Side-chain replacements in a minibinder directed at a plant protein kinase

The target was a non-specific serine/threonine protein kinase from land plants (Embryophyta).

Target sequence: MMQIAVKKLKSMNSKADMEFAVEVEVLGRVRHKNLLGLRGYCAGGAEQHLIVYDYMPNLSLLSHLHGQFAGQVHLDWKRRMNIIIGSAQGLLYLHHEVTPHIIHRDIKASNVLLDSNFEPLVADFGFAKLIPEGVSHMTTRVKGTLGYLAPEYAMLGKVSESCDVYSFGILQLEILIGRKPIEKLTGGVKRTITEWAEPLILKGRFKELVDPKLRGNFDEN

Starting binder sequence: GPDYVMQFVDLEGNGIDDAAFRIKLEDDPELNIVRIIIRQYDINNLAEDADPLDTWTFDIDLNDKDHPPDDKGNLWFKITFTKDGPTARRI

The predicted pose of the binder on its target:
């Protein structure tokens, strides 16, 4: 039995064409145990692009933190730490072990897939930037996901490895705390995970940060 | 139109099946579906006009609110290849 995932890109505009080309280029340059590899692609037909991957049976980290599997307590402390470490290794590879260096620009829970052993594979390179050797940063149009963006990137378009490091920091908090990077509160007010966590950190109340599910709040299942 | 062609082998070079498959996705906006067409070929006869050994068609409903497009607007499908042929669904 063999399983594949097929991504059909929206092919109606130049943004989708560029995202396809970038992802195929990046995946042709990288090979790492914590990066989702390319199985194949189709660039034929003027407006249809397909990318084919091996199917990851445990789907995305997002599905286990906030999605359809959140109530099933699949992510114990050991798995959460392993996912953080493995994702960091994938990011380190992109930043330091390939030439040109690659900035992912969209590190978040939905872009970390989980294999059958819950090992993390960083995915979705459509927003990536390749940083030429000898260049410390570039200025570009902002891409990525609200709640994960580094301030200098979000405000100034400054792209460097620090963009991914910031996003990964937010992801680490999300993994440990079990809250979304941005929560909608009563009355439509939004609160970031850092705004939620900062008072507890300043007062040394670290145990109150940890996802309640790890303390048995969902263990009755 | 252009197709994705697959050949199945294991990492040790032992073929699981030496079948070739072409996968084509067609939009049908009137029915609001994506049609997935999977054709199996003899691995030694992959000419563009070759006759397939078998063909499967799956009409995937785009009104499925359980599997919305991803945050970049892309659609995702899972294809499973078994001894009884392929299956396909939206994910």
């Amino acid at each position: 039995m063999m399983q594949i995932a097929v991504k059909k890109l929206k092919s109606m505009n130049s943004k989708a064409d560029m995202e396809f080309a970038v992802e195929v280029e990046v995946l042709g340059r990288v090979r790492h145990k914590n990066l989702l590899g390319l199985r194949g692609y189709c660039a034929g037909g003027a407006e249809q692009h397909l990318i084919v991957y091996d199917y990851m049976p445990n789907l995305s980290l997002l599905s286990h933190l906030h999605g359809q599997f959140a109530g099933q307590v699949h992510l114990d402390w050991k798995r959460r730490m392993n996912i953080i470490i493995g994702s960091a290794q994938g990011l380190l590879y992109l930043h330091h072990e390939v030439t040109p260096h690659i900035i992912h620009r969209d590190i978040k829970a939905s872009n970390v897939l989980l294999d059958s052993n819950f090992e993390p594979l960083v995915a979705d390179f459509g927003f990536a930037k390749l940083i030429p050797e000898g260049v410390s940063h570039m200025t570009t149009r902002v891409k990525g996901t609200l709640g994960y963006l580094a301030p200098e990137y979000a405000m100034l378009g400054k792209v460097s490895e620090s963009c991914d490091v910031y996003s990964f920091g937010i992801l680490q908090l999300e993994i440990l705390i079990g809250r979304k990077p941005i929560e909608k509160l009563t009355g439509g007010v939004k609160r970031t995970i850092t705004e939620w966590a900062e008072p507890l950190i300043l007062k040394g109340r670290f145990k109150e940060l940890v996802d309640p599910k790890l303390r048995g709040n969902f263990d009755e299942n | 139109g252009p197709d994705y062609v697959m050949q199945f082998v294991d990492l040790e070079g032992n073929g699981i099946d030496d079948a070739a498959f072409r996968i084509k996705l067609e939009d049908d906006p009137e029915l609001n579906i994506v049609r997935i067409i999977i054709r199996q070929y003899d691995i030694n006869n992959l000419a563009e006009d070759a006759d397939p050994l078998d063909t499967w068609t799956f009409d995937i409903d785009l009104n499925d609110k359980d599997h919305p497009p991803d945050d970049k607007g892309n659609l995702w499908f899972k294809i499973t290849f078994t001894k009884d042929g392929p299956t396909a669904r939206r994910i």

All structures and effects on binding described here were computed, and none was measured.

The starting binder served as the template, the best design so far against which a candidate was compared. The first candidate carried p.Tyr4Val, at a binder loop residue with no persistent target contact. The replacement was predicted to be tolerated. Valine packed against target Val52, but this small hydrophobic contact left the ranking about the same, and the template was kept.

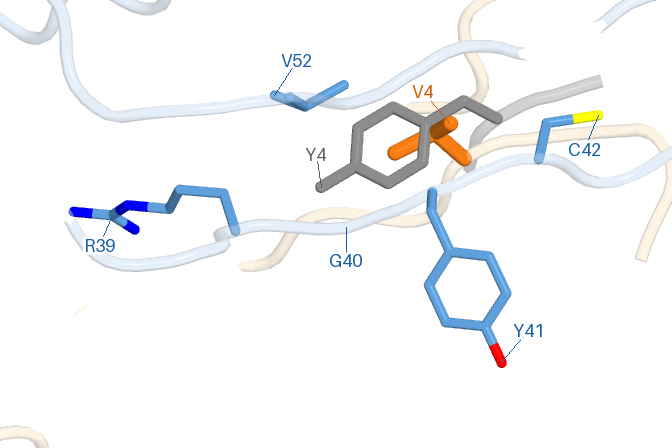
The p.Tyr4Val site near target Cys42 and Val52, with the old side chain in gray, the new one in orange and target residues in blue. Here and below, any dashes link polar atoms that lie close in one sampled model; the discussion ignores those that don't recur across predictions.

The replacement p.Lys72Asn altered a binder loop lysine that formed salt bridges with target Asp106 and Asp124 and lay against Phe127. Predicted affinity was essentially unchanged. The shorter, neutral asparagine only grazed target Lys10, Asp124 and Phe127, suggesting that the salt bridges had contributed little net benefit. Lys72 stayed.

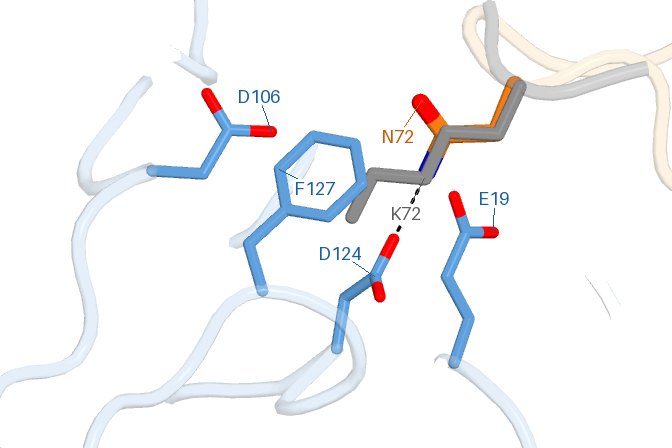
The p.Lys72Asn site with target Asp106, Asp124 and Phe127.

Two binder loop residues changed in p.Pro2Ala/p.Ile91Leu. Pro2 had no regular contact with the target, while Ile91 rested on target Tyr55. This candidate ranked level with the template and was not adopted. Alanine also stayed clear of the target, and leucine, as large and hydrophobic as isoleucine, preserved the Tyr55 contact.

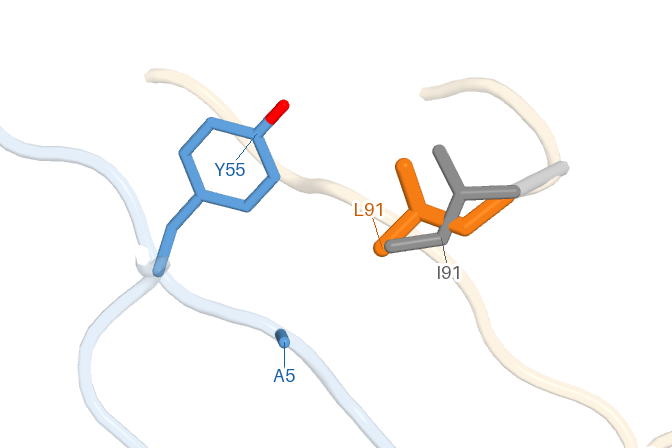
The p.Ile91Leu site with target Ala5 and Tyr55.

In the binder's second strand, p.Phe21Tyr/p.Leu25Phe changed Phe21, which lay off the interface, and Leu25, which packed against target Lys8 and Leu50. The pair was predicted to be advantageous and became the template. Tyr21 made no lasting contact, whereas Phe25 lay against target Val6 and Leu50 and made a backbone hydrogen bond to Gln48. The broad ring may have covered this hydrophobic patch better, although the paired change could not establish that alone.

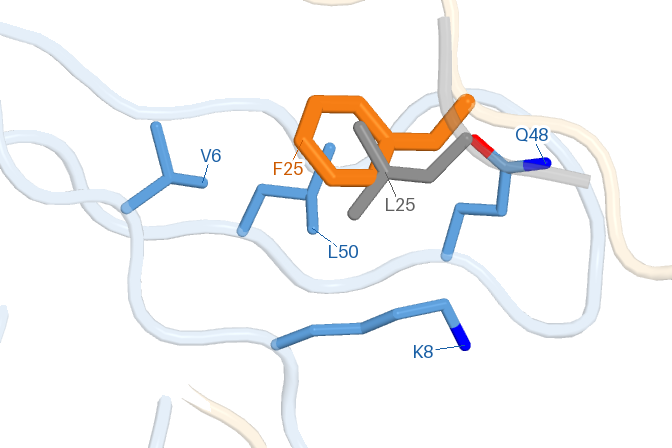
The p.Leu25Phe site with target Val6, Lys8, Gln48 and Leu50.

Next, p.Phe25Ser exchanged the ring lying on target Val6 and Leu50 for a small polar side chain. Predicted affinity was lower, so Phe25 was retained. Serine touched target Lys8 and Leu50 but lost both Val6 and the Gln48 hydrogen bond, and several contacts shifted elsewhere. It probably offered too little nonpolar surface for the patch.

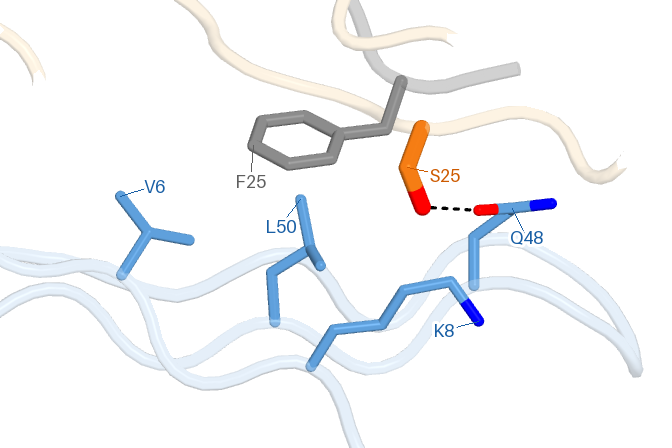
The p.Phe25Ser site with target Val6, Lys8, Gln48 and Leu50.

The candidate p.Asp10Phe/p.Asn74Ser changed a binder loop aspartate without a steady target partner and a fifth-strand asparagine that lay against target Lys7 and Leu9. By the model, it was about as likely to bind as the template, which remained in place. Phe10 reached target Met2 and Ser74 kept only Lys7, while binder Lys78 lost contact with target Gln3. The effects may have been small, or may have cancelled.

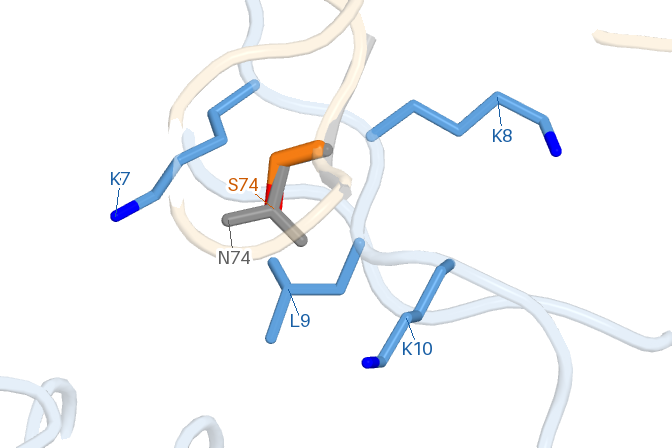
The p.Asn74Ser site with target Lys7 and Leu9.

In the binder's first strand, p.Val5Ile enlarged a residue that only brushed target Cys42. The replacement was predicted to be neutral and was not carried forward. Isoleucine packed against target Cys42, Leu50 and Val52, so there was apparently room for another carbon, though filling it brought no computed gain.

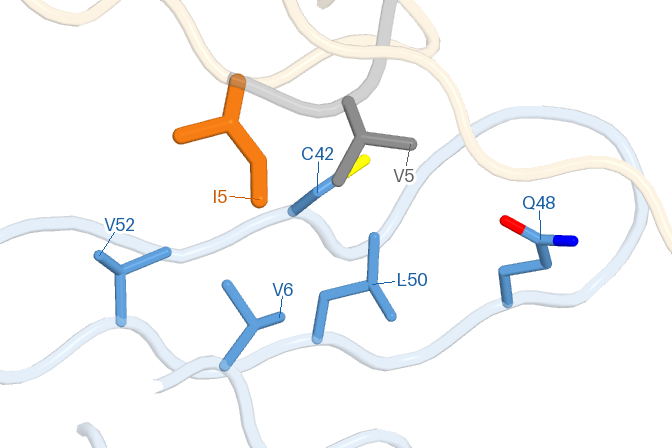
The p.Val5Ile site with target Cys42, Leu50 and Val52.

The pair p.Gly15Tyr/p.Asn74Met replaced a binder loop glycine that grazed target Met1 and the asparagine beside target Lys7 and Leu9. This candidate ranked far lower and was discarded. Met74 kept both neighbors, Tyr15 made no steady contact, and a backbone hydrogen bond between binder Asn14 and target Met1 disappeared. The loop may have needed glycine's flexibility, or methionine may have fitted poorly; the two effects could not be separated.

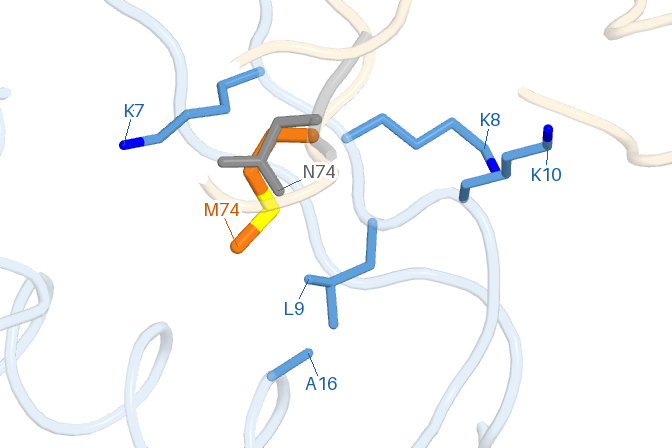
The p.Asn74Met site with target Lys7, Lys8, Leu9 and Lys10.

Both replacements in p.Asn74Gln/p.Ile79Val lay in the binder's fifth strand, where Asn74 touched target Lys7 and Leu9, and Ile79 met target Ile4 through packing and a backbone hydrogen bond. The combination was predicted to be damaging, and the template stood. Both new residues kept these contacts, although binder Lys78 left target Gln3. A longer amide or a smaller hydrophobic group might have fitted less well, but the contacts gave no clear explanation.

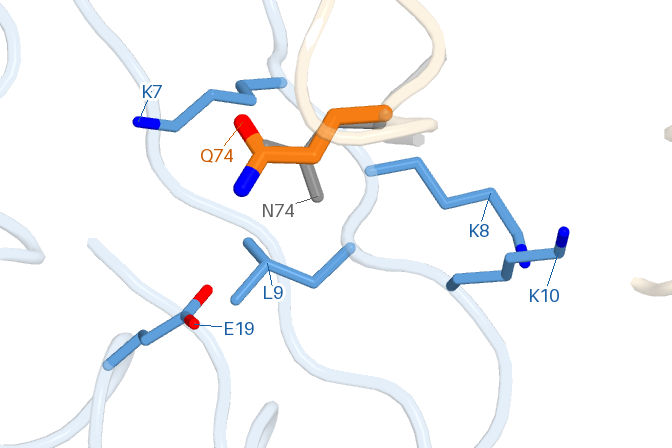
The p.Asn74Gln site with target Lys7 and Leu9.

With p.Lys72Arg, a different positive group replaced the binder lysine that bridged to target Asp106 and Asp124. The change was predicted to be tolerated, without a gain that would displace the template. Arginine kept both salt bridges and the contact with target Phe127. Since neutral asparagine had also been tolerated, the position seemed fairly indifferent to charge.

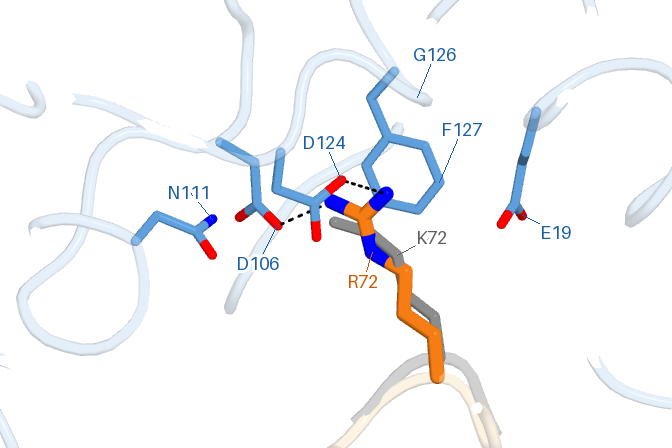
The p.Lys72Arg site with target Asp106, Asp124 and Phe127.

The candidate p.Tyr4Ala/p.Asn74Gln shortened binder Tyr4, by now in faint contact with target Cys42, and lengthened Asn74 beside target Lys7 and Leu9. It was less likely to bind, by the model, and was set aside. Ala4 packed against target Cys42 and Gln48, and Gln74 kept the asparagine's neighbors. Glutamine had now appeared in two lower-ranked candidates, which suggested that extra length at position 74 was unfavorable, though it was never tested alone.

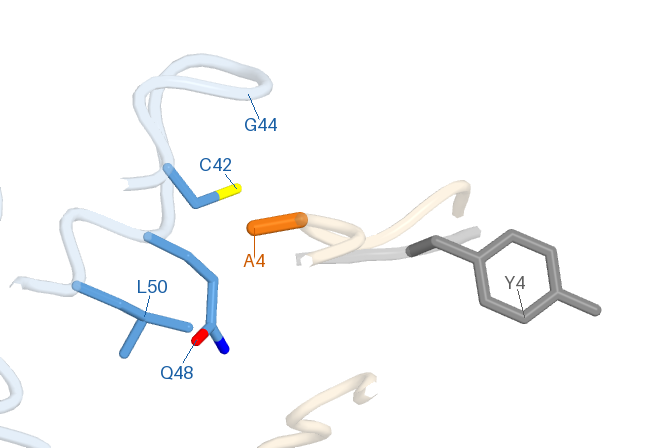
The p.Tyr4Ala site with target Cys42 and Gln48, the old binder being superimposed on the new pose.

Two binder aspartates changed in p.Asp27Glu/p.Asp71Gly. Asp27, in the second strand, formed a salt bridge with target Lys8; Asp71, in a loop, paired with target Lys108 while lying near the like charges of Asp106 and Asp124. Predicted affinity fell, and both aspartates were kept. Glu27 maintained its salt bridge, but Gly71 lost its target contacts. Losing the Lys108 pairing may have outweighed any relief from repulsion, although a looser loop or the longer glutamate could also have been responsible.

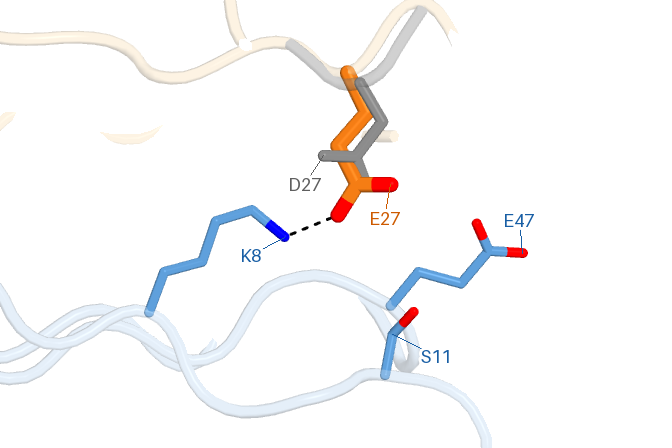
The p.Asp27Glu site with target Lys8.

The replacement p.Val34Pro fell in the binder's third strand, where valine packed against target Lys8. It was predicted to be severely damaging and was rejected. Proline made no stable target contact, and the salt bridge from binder Asp27 to target Lys8 was among the other interactions lost. Proline lacks a backbone amide hydrogen and restricts the chain, so it probably distorted the sheet that presented these residues.

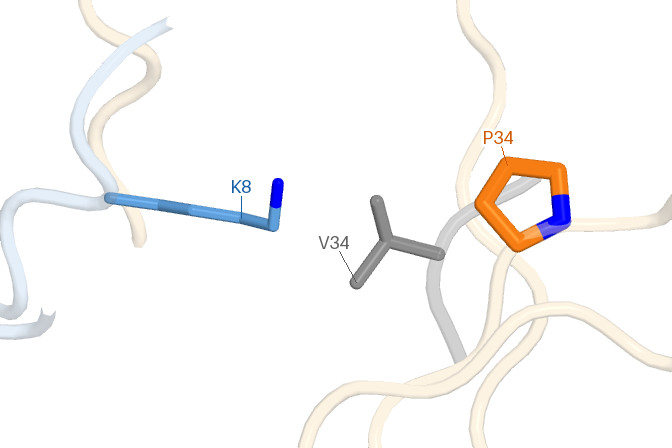
The p.Val34Pro site with target Lys8.

With p.Phe25Leu, the binder residue on target Val6 and Leu50 reverted to its original identity while Tyr21 remained. The candidate ranked lower, and Phe25 stayed. Leucine touched target Lys8 and Leu50 and kept the backbone hydrogen bond to Gln48, but did not reach Val6; binder Phe81 also lost target Met2. This isolated the benefit of phenylalanine and, together with the serine result, suggested that the ring's greater coverage mattered.

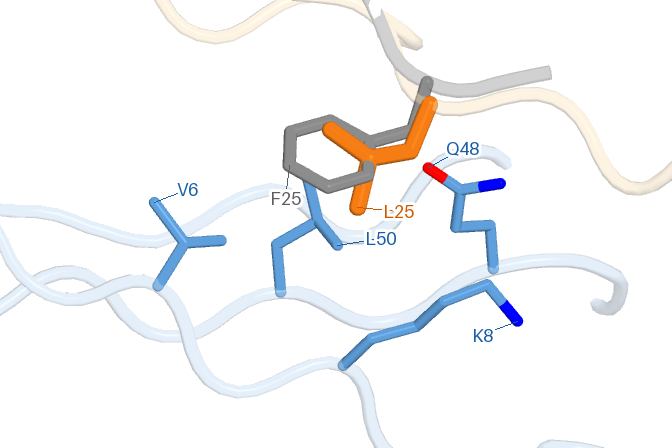
The p.Phe25Leu site with target Val6, Lys8, Gln48 and Leu50.

In the binder's first strand, p.Met6Glu put a negative charge in place of a methionine that packed against target Val52. Predicted affinity was higher, and the candidate became the template. Glu6 itself had no steady target contact, but binder Val5 now packed against target Tyr41 and Val52, and binder Gln7 hydrogen-bonded to target Arg39. The benefit was probably indirect, with the strand settling differently once methionine was gone. It came despite lost contacts with target Met2 and Gln3 and loss of the bond from binder Asn14 to target Met1, so that bond was evidently dispensable.

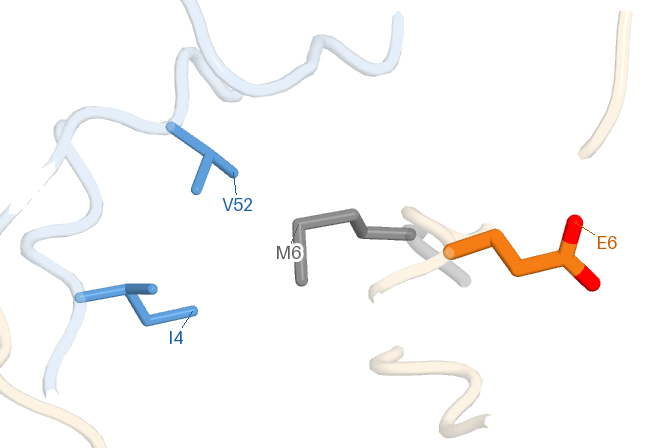
The p.Met6Glu site with target Ile4 and Val52.

The best design overall carried p.Met6Glu/p.Phe21Tyr/p.Leu25Phe. It ranked far higher than the starting binder, and its interface was predicted with confidence.

Final binder sequence: GPDYVEQFVDLEGNGIDDAAYRIKFEDDPELNIVRIIIRQYDINNLAEDADPLDTWTFDIDLNDKDHPPDDKGNLWFKITFTKDGPTARRI

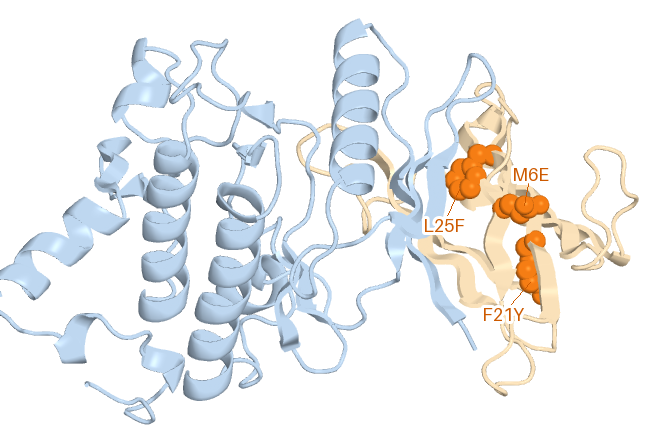
The final complex, with the target in pale blue, the binder in pale orange and side chains differing from the start as orange spheres.

The predictions favored a binder that paired with the target's first strand. Binder Leu75, Phe77, Ile79 and Phe81 made backbone hydrogen bonds with target Lys8, Val6, Ile4 and Met2, respectively, while binder Trp76 packed against target Ala5, Lys7 and Tyr53. Most of these residues were never varied, so their side-chain preferences remained open.

The clearest predicted preferences were for phenylalanine over leucine or serine at binder position 25, covering target Val6 and Leu50, and for glutamate over methionine at position 6, with Val5 and Gln7 engaging the target instead. Around target Lys8, the best design kept a strand-compatible valine at binder position 34 and an aspartate at 27, while Asp71 paired with target Lys108. Positions 5, 72 and 91 accepted the substitutes tried. The model disfavored proline at position 34 and, on the weaker evidence of paired replacements, longer side chains at 74 and the loss of Gly15 or Asp71. Added hydrophobic contacts did not by themselves ensure higher predicted affinity.